# Fitting a minibinder to a surface of grease and charge

How does a small protein cover an oily patch when charged side chains crowd its edges? Burying hydrocarbon is generally favorable, but stripping water from a charge is costly unless a partner takes its place. That was the problem posed by NADH dehydrogenase [ubiquinone] 1 alpha subcomplex assembly factor 3, from Pseudomonadota, where the site mixed leucine, methionine and phenylalanine with arginine and glutamate.

The target sequence was: MDVSPFTAEGVYLIKGYGPGFIQVNQDRHDCSLIVGPGVLQTWALEPDAPLDRAALEPIVEMAPEMVLIGTGSAIRHLDPQVRQWLREVGIRVELVDTPNACRTYNFLVQEGRSFLAALVVLP

The starting minibinder, 63 residues long, was: GEYYFDYFTESDAELLIRILGPSDEKLRRMKKKYFPNGASEEQEKIFTKAFKKYRAKRRKRRQ

This is the structural model for those sequences.
């Protein structure tokens, strides 16, 4: 008998999002996040910070096969040299707004391949 | 409460199809897994439209 669903073994599901928060499993987070299979951590950047090498370094260090970047309330693009860097290290990038990323994340987590979602929290 | 998964947009479908690599069979399995109570008529139309765009784009990738 299940009293409540919870994530064991590092399975994180996005249950909601809105101004100022992203809910992962039973917890609301009031910050930007890096989340994926076995990964849930704060993404230490301001909502409008540039998505440069410094911002993406924690993601590259985890070496996912792909990163889905939710760029906030509107789609933002990466500078060509940042895109080239990710290509050189073998990381596929998809850029969408954060609501799009949150709505699609759970579908992707079932894929079973290495990926991370890097989500800028909405203002 | 807010239920941000109560709706599904065309861009959501396009993203999933782009990432997951669509065969017709894989798309059907994905929808069954992610909408266990069945996709709504609106969700079906959104997926159909996104899939049609993807297939048309794939046929023209040699250009």
């Amino acid at each position: 008998m299940d009293v409540s669903p919870f994530t064991a073994e590092g399975v994180y599901l996005i249950k909601g999002y809105g101004p100022g928060f992203i809910q992962v499993n039973q917890d609301r987070h009031d910050c930007s996040l890096i989340v994926g299979p076995g990964v849930l951590q704060t993404w230490a950047l301001e909502p409008d910070a540039p998505l440069d090498r410094a911002a993406l370094e924690p993601i590259v260090e985890m070496a996912p096969e792909m990163v889905l970047i939710g760029t906030g309330s509107a789609i933002r693009h990466l500078d060509p040299q940042v895109r080239q860097w990710l290509r050189e290290v073998g990381i596929r990038v998809e850029l969408v707004d954060t609501p799009n990323a949150c709505r699609t994340y759970n579908f992707l987590v079932q894929e079973g391949r290495s990926f991370l979602a890097a989500l800028v929290v909405l203002p | 409460g807010e239920y941000y998964f109560d709706y599904f947009t065309e861009s959501d479908a396009e993203l999933l199809i782009r990432i997951l690599g669509p065969s017709d069979e894989k798309l059907r399995r994905m929808k069954k897994k992610y909408f266990p109570n069945g996709a709504s008529e609106e969700q079906e139309k959104i997926f159909t439209k996104a899939f049609k765009k993807y297939r048309a784009k794939r046929r023209k990738r040699r250009q």

Nobody measured binding here, and every structure and outcome came from computational prediction. A script chose the changes, and each variant was built on, and compared with, the best design so far, which we will call the working design. All changes were made in the binder.

## L15A/I19Q

Both changes fell in the binder's first helix. L15 lay against target L68, E94, V96 and T104, and I19 against target M66, E94 and L108. The variant ranked far worse, and it could not be placed reliably on the target. Shrinking one side chain while making the other polar probably dismantled a hydrophobic anchor, though their shares could not be separated.

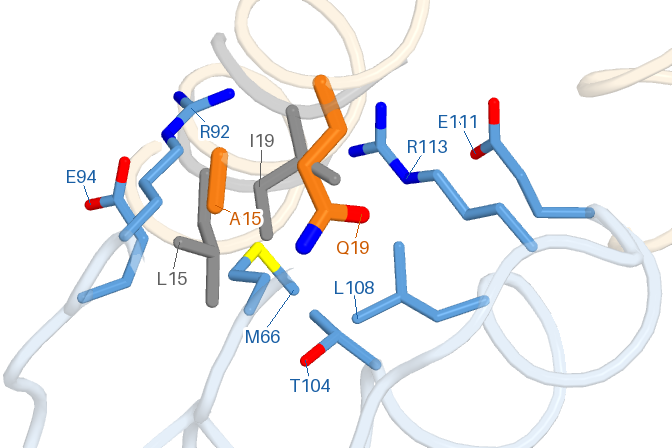
L15A/I19Q laid onto the earlier pose near target M66, E94, T104 and L108, with old side chains gray, new ones orange and target residues blue. The close-ups each come from a single predicted structure, whose polar contacts are dashed; the description keeps to bonds found in a majority of the models.

## K33E

In the second helix, K33 rested on target Q110. Reversing its charge left the ranking about the same, so the starting design stayed. E33 hydrogen-bonded to Q110 and touched target F107, evidently for little net gain.

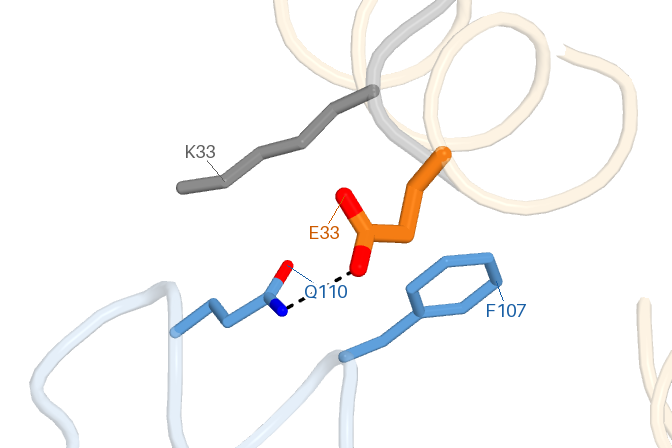
K33E beside target F107 and Q110, with the old binder laid onto the new pose.

## E2P/F5L

In the binder's opening loop, E2 had no lasting target contact, while F5 leaned on target R103. This pair was predicted to boost binding greatly, and the variant became the working design.

P2 only grazed target Y17, and L5 found no steady partner. The gains lay elsewhere: binder I19 reached target R113, while binder K33 formed a salt bridge, and Y34 a hydrogen bond, with target E111. Perhaps the altered loop let the helices settle differently, but neither change could be credited alone.

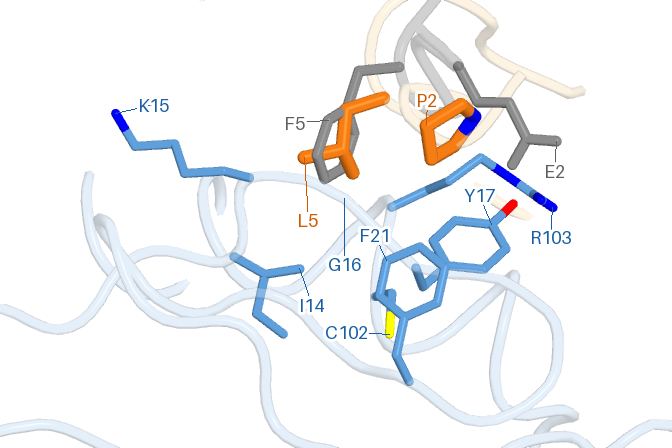
E2P/F5L with target I14, K15, Y17 and R103.

## L16I

L16, in the first helix, sat against target T104, F107 and L108. Its isomer ranked better and was carried forward. I16 touched the same residues, while binder F8 gained target R103 and T104, and binder Y3 made a backbone hydrogen bond with target Y17. The recent I19 and Y34 gains disappeared. Branching closer to the backbone may have shifted how the helix sat.

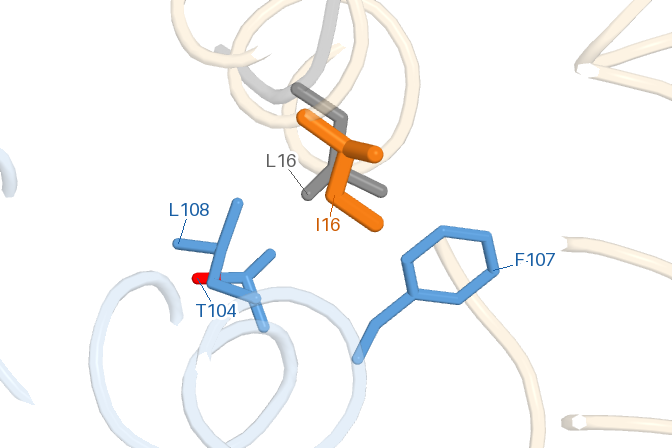
L16I with target T104, F107 and L108.

## I19H/R29F

Binder I19 nestled among target M66, E94 and L108, and R29, in the second helix, formed a salt bridge with target E111. Replacing both gave a far poorer predicted binder. H19 kept only L108, and F29 made no consistent contact. Weaker nonpolar packing, the missing charge pair, or both could have been responsible.

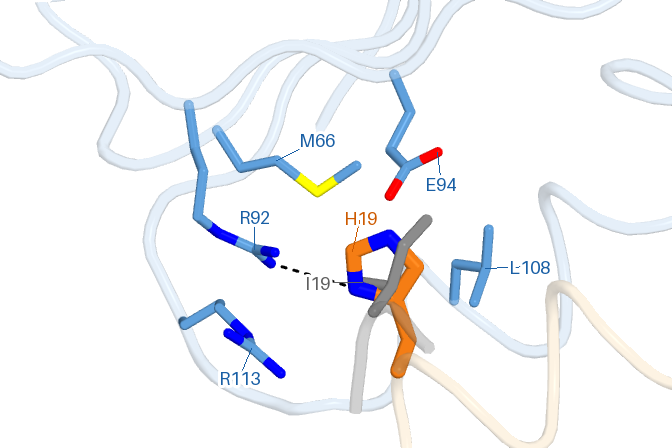
I19H with target M66, E94 and L108.

## K26E

K26, in the second helix, lay near another positive charge, target R113. Swapping it for glutamate was predicted to diminish binding, and lysine stayed. E26 found no stable partner. It may have traded one repulsion for another, since target E111 was also nearby.

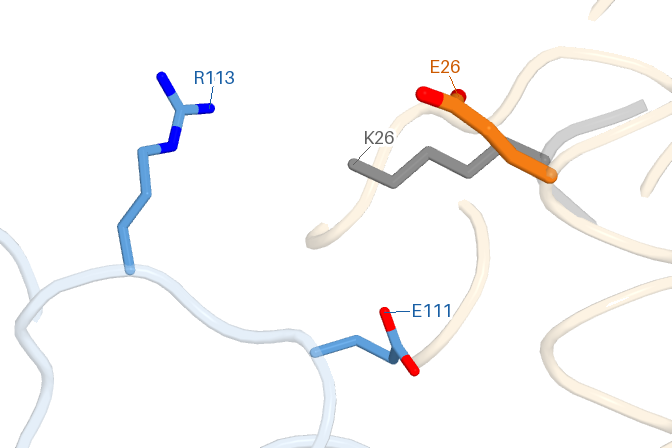
K26E with target E111 and R113.

## K31R

Further along that helix, K31 just brushed target F107. The arginine variant ranked worse. R31 did settle against F107, and binder K26 paired with target E111, but binder L20 lost F107 and Y3 lost its backbone bond to target Y17. The local gain possibly came at the expense of the wider fit.

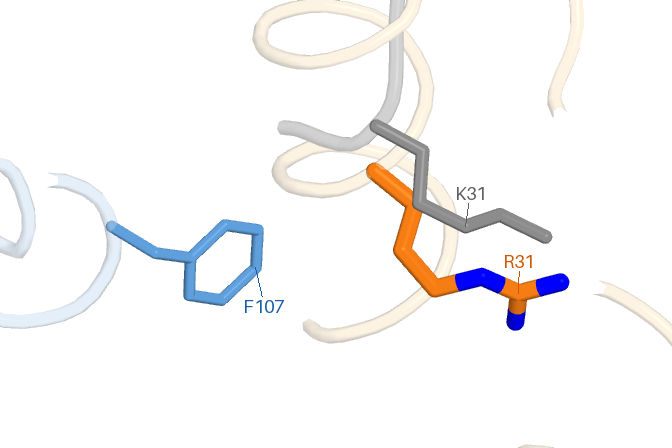
K31R beside target F107.

## L15M/I19V

Back in the first helix, L15 touched target L68, E94, V96 and T104, and I19 touched target M66, E94 and L108. These changes kept both nonpolar, and the result was a poorer predicted binder. M15 reached L108 but gave up E94 and V96, whereas V19 kept its neighbors and added a backbone hydrogen bond with target R92. That pattern tentatively pointed to the flexible methionine.

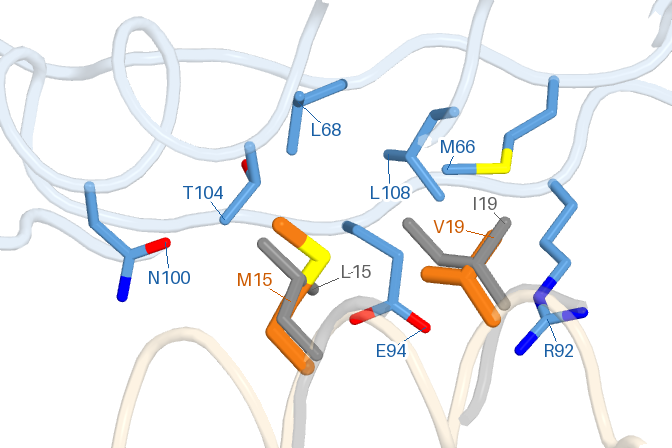
L15M/I19V with target M66, L68, E94, T104 and L108.

## D12W

D12, in the first helix, hydrogen-bonded to target N100, touched R103 and T104, and formed a salt bridge with R103. Tryptophan here was predicted to diminish binding sharply. W12 hydrogen-bonded to T104 and reached target F107, but the salt bridge vanished and the opening loop's contacts were rearranged. Lost charge and added bulk probably both mattered.

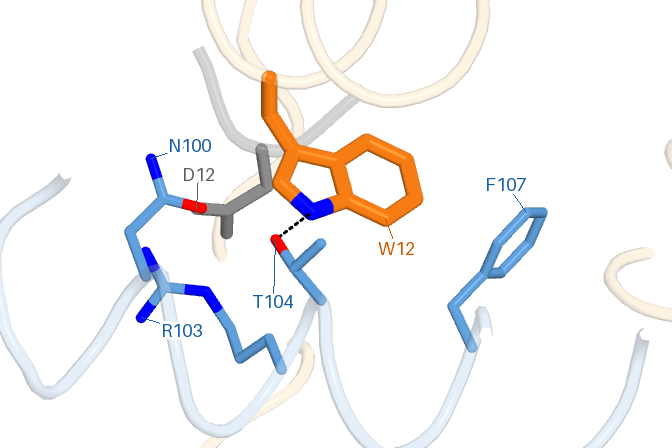
D12W with target N100, R103, T104 and F107.

## P2K/Y34R

P2 skimmed target Y17 from the opening loop, while Y34, in the second helix, lay across target N106, F107 and Q110. The variant ranked worse. K2 only flicked against target Y17 and R28, R34 retained just F107, and binder F8 came away from target R103, T104 and F107. A looser loop or the missing aromatic ring might have explained it.

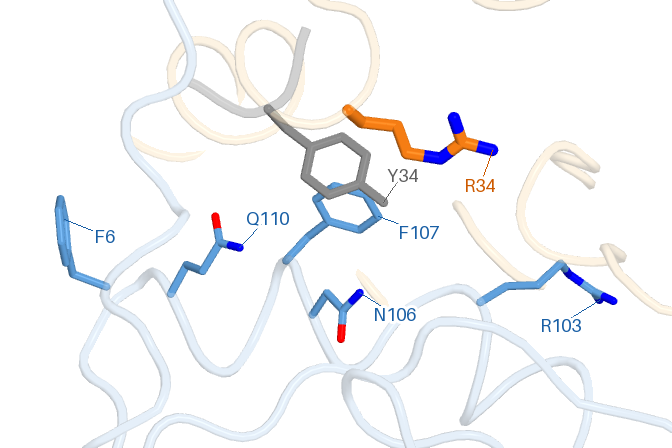
Y34R with target N106, F107 and Q110.

## Y7W/D12N

Loop residue Y7 made glancing contact with target R103, the arginine that binder D12 paired with alongside target N100 and T104. Together these changes ranked far worse. W7 lay against R103, and N12 still hydrogen-bonded to N100, but the salt bridge was gone and binder L15 lost target L68. Because asparagine is nearly aspartate's size, charge was the natural suspect, although tryptophan may have contributed.

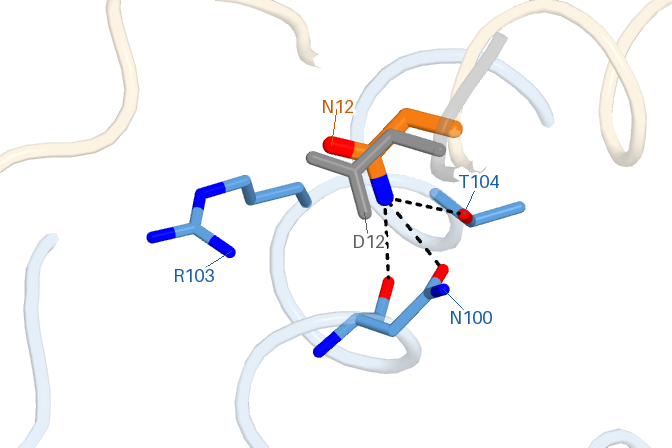
D12N with target N100, R103 and T104.

## K31Y

This change put an aromatic ring in place of K31, at the fringe of target F107. It made a poorer predicted binder. Y31 had no steady hold on the target, binder F8 lost target R103, and binder Y34 lost target N106. The contacts did not clearly explain why lysine outdid both arginine and tyrosine.

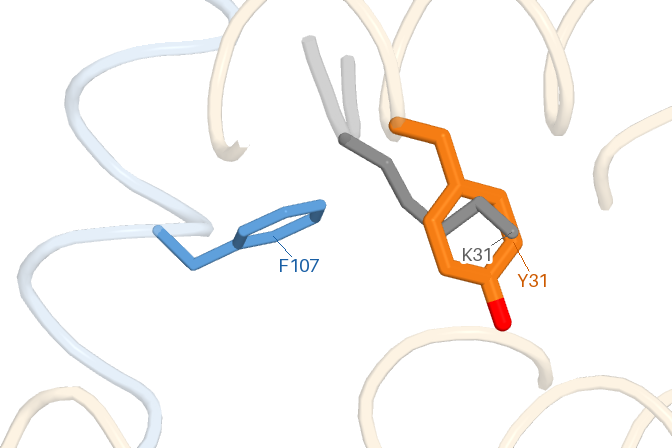
K31Y with target F107.

## I19L

Here the branch point moved outward in I19, the binder residue facing target M66, E94 and L108. The change was predicted to diminish binding. L19 kept those neighbors and added a backbone hydrogen bond with target R113, yet binder F8, L15 and I16 lost target T104, L68 and L108, respectively. Leucine's shape may have nudged the helix out of its seat.

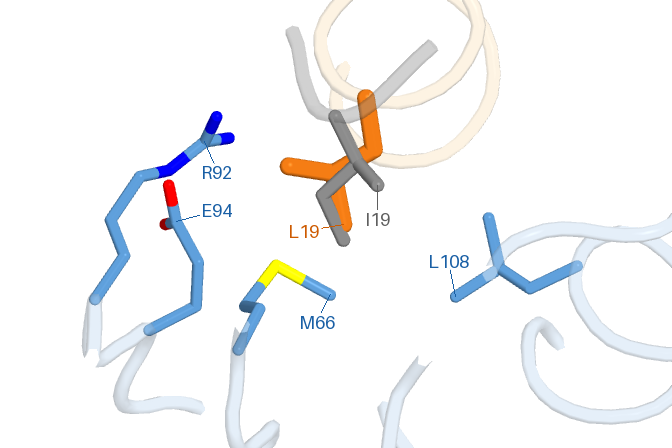
I19L with target M66, R92, E94 and L108.

## I19V

Valine shortened the same isoleucine, over target M66, E94 and L108, while preserving its branch point. Predicted binding was essentially unchanged, and I19 stayed. V19 held M66 and L108, lost E94 and gained a backbone hydrogen bond with target R92. Branching near the backbone thus seemed more important than length, and L15M became the likely cause of the earlier L15M/I19V setback.

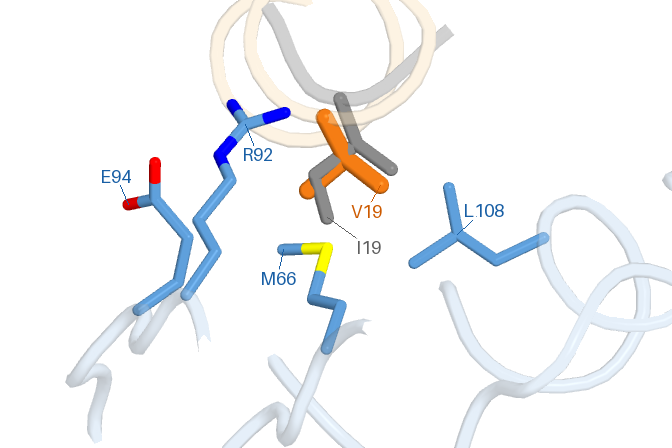
I19V with target M66, R92, E94 and L108.

## Y34H

Binder Y34 spanned target N106, F107 and Q110. With histidine there, the variant ranked better and became the working design. H34 kept F107 and Q110 and hydrogen-bonded to target E111. Meanwhile target R113 regained binder I19 and was no longer close to binder K26. A compact, polar ring plausibly suited this boundary between aromatic and charged surface.

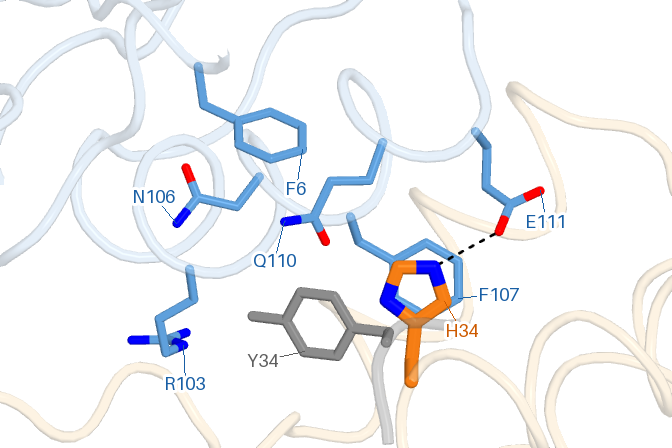
Y34H with target N106, F107, Q110 and E111.

## S11F/M30E

S11, in the first helix, scarcely met target N100, while M30, in the second, covered target F107 and E111. The variant was a far poorer predicted binder, with no dependable bound arrangement. Glutamate beside an aromatic ring and another acid was a plausible cause, but so was the bulk of F11.

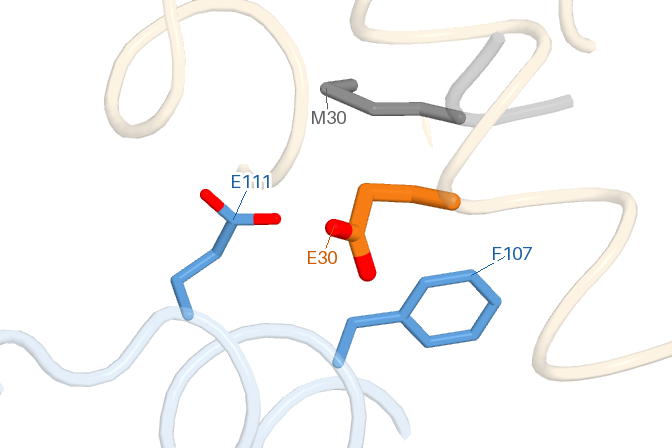
M30E with target F107 and E111.

## L5N/I16V

By now, loop residue L5 had settled against target I14, K15, Y17 and R103, and binder I16 rested on target T104 and F107. Changing both ranked worse. V16 kept its partners, whereas N5 had no persistent ones. Lost loop packing seemed the likelier reason, though the smaller valine could not be cleared.

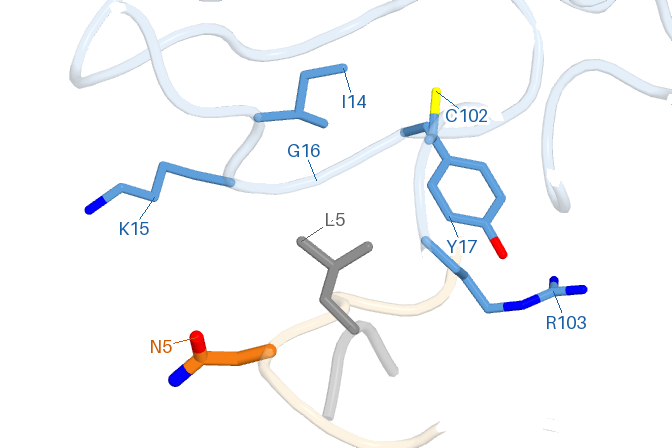
L5N with target I14, K15, Y17 and R103.

## D12Y

Binder D12 still held its salt bridge to target R103, its hydrogen bond to N100 and its contact with T104. Tyrosine was predicted to diminish binding. Y12 lay against R103 and T104 without either polar link. New hydrogen bonds from binder L5 and Y7 to R103, and S11 to N100, apparently could not make up for the charge.

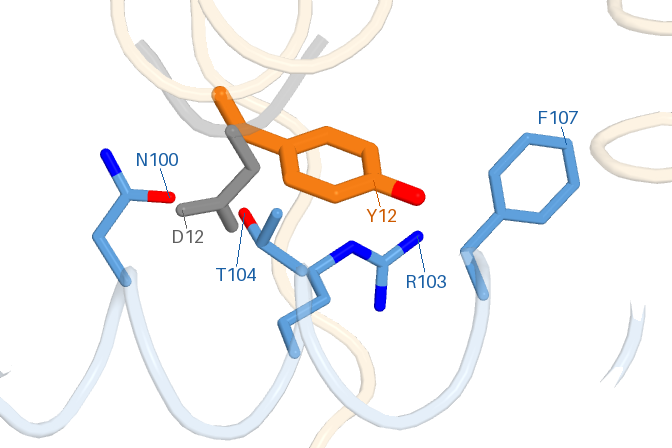
D12Y with target N100, R103, T104 and F107.

## Y3N/G21E

Y3, in the opening loop, lay along target Y17, G18 and P19. Binder G21, in the loop after the first helix, had no regular partner. This variant was a better predicted binder, and both changes were kept. Neither new residue engaged the target steadily, and binder L5 lost target I14, so the contacts left the gain unexplained.

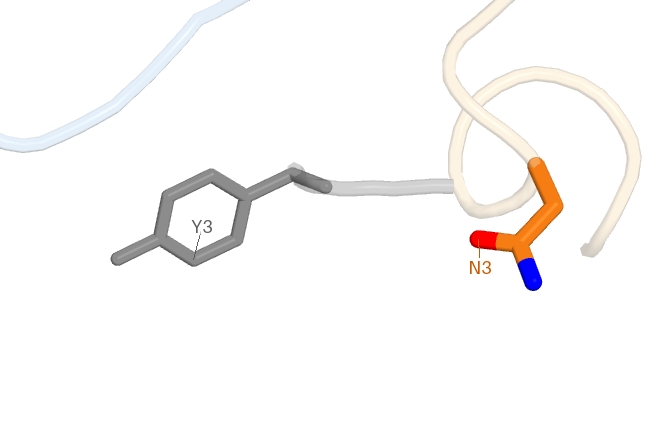
Y3N with the old binder laid onto the new pose and no target residue near enough to draw.

## E2P/Y3N/F5L/L16I/G21E/Y34H

The best design overall carried these six changes and ranked far better than the start, with a confidently predicted interface.

Its sequence was: GPNYLDYFTESDAELIIRILEPSDEKLRRMKKKHFPNGASEEQEKIFTKAFKKYRAKRRKRRQ

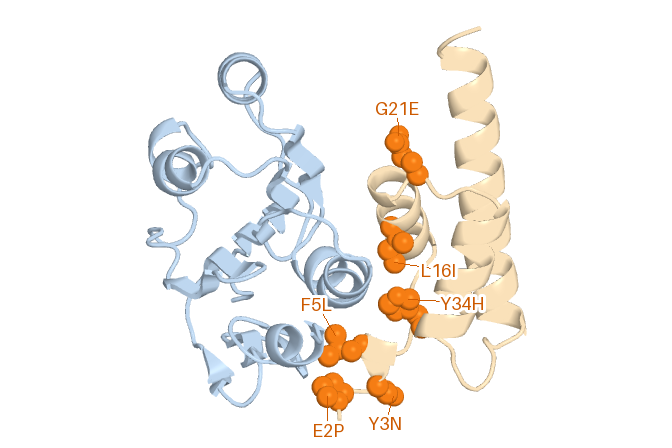
The whole final complex, with the target pale blue, the binder pale orange and side chains that differ from the start as orange spheres.

## What the target wanted

The predictions favored a nonpolar face on the binder's first helix, with closely specified shapes. Leucine suited position 15, over target L68 and V96. Isoleucine beat leucine at 16, against target T104 and F107, and isoleucine or valine suited 19, against target M66 and L108. Binder F8, L20, M30 and F47 also gathered around target F107, though none was changed alone.

Around that core, the predictions favored complementary polar groups: aspartate at binder position 12 for target R103, and histidine at 34 for target F107, Q110 and E111. Binder R18 and K33 paired with target E94 and E111, although R18 went untested and K33 tolerated reversal in the starting design. Leucine at 5 supplied loop packing, and lysine remained preferred at 26 and 31.

The things to avoid, by these predictions, were removing the charge at 12 and reshaping 15. Paired changes also warned, less certainly, against polar replacements at 5, 19 and 30. New contacts alone were a poor guide, since several variants gained them and still ranked worse.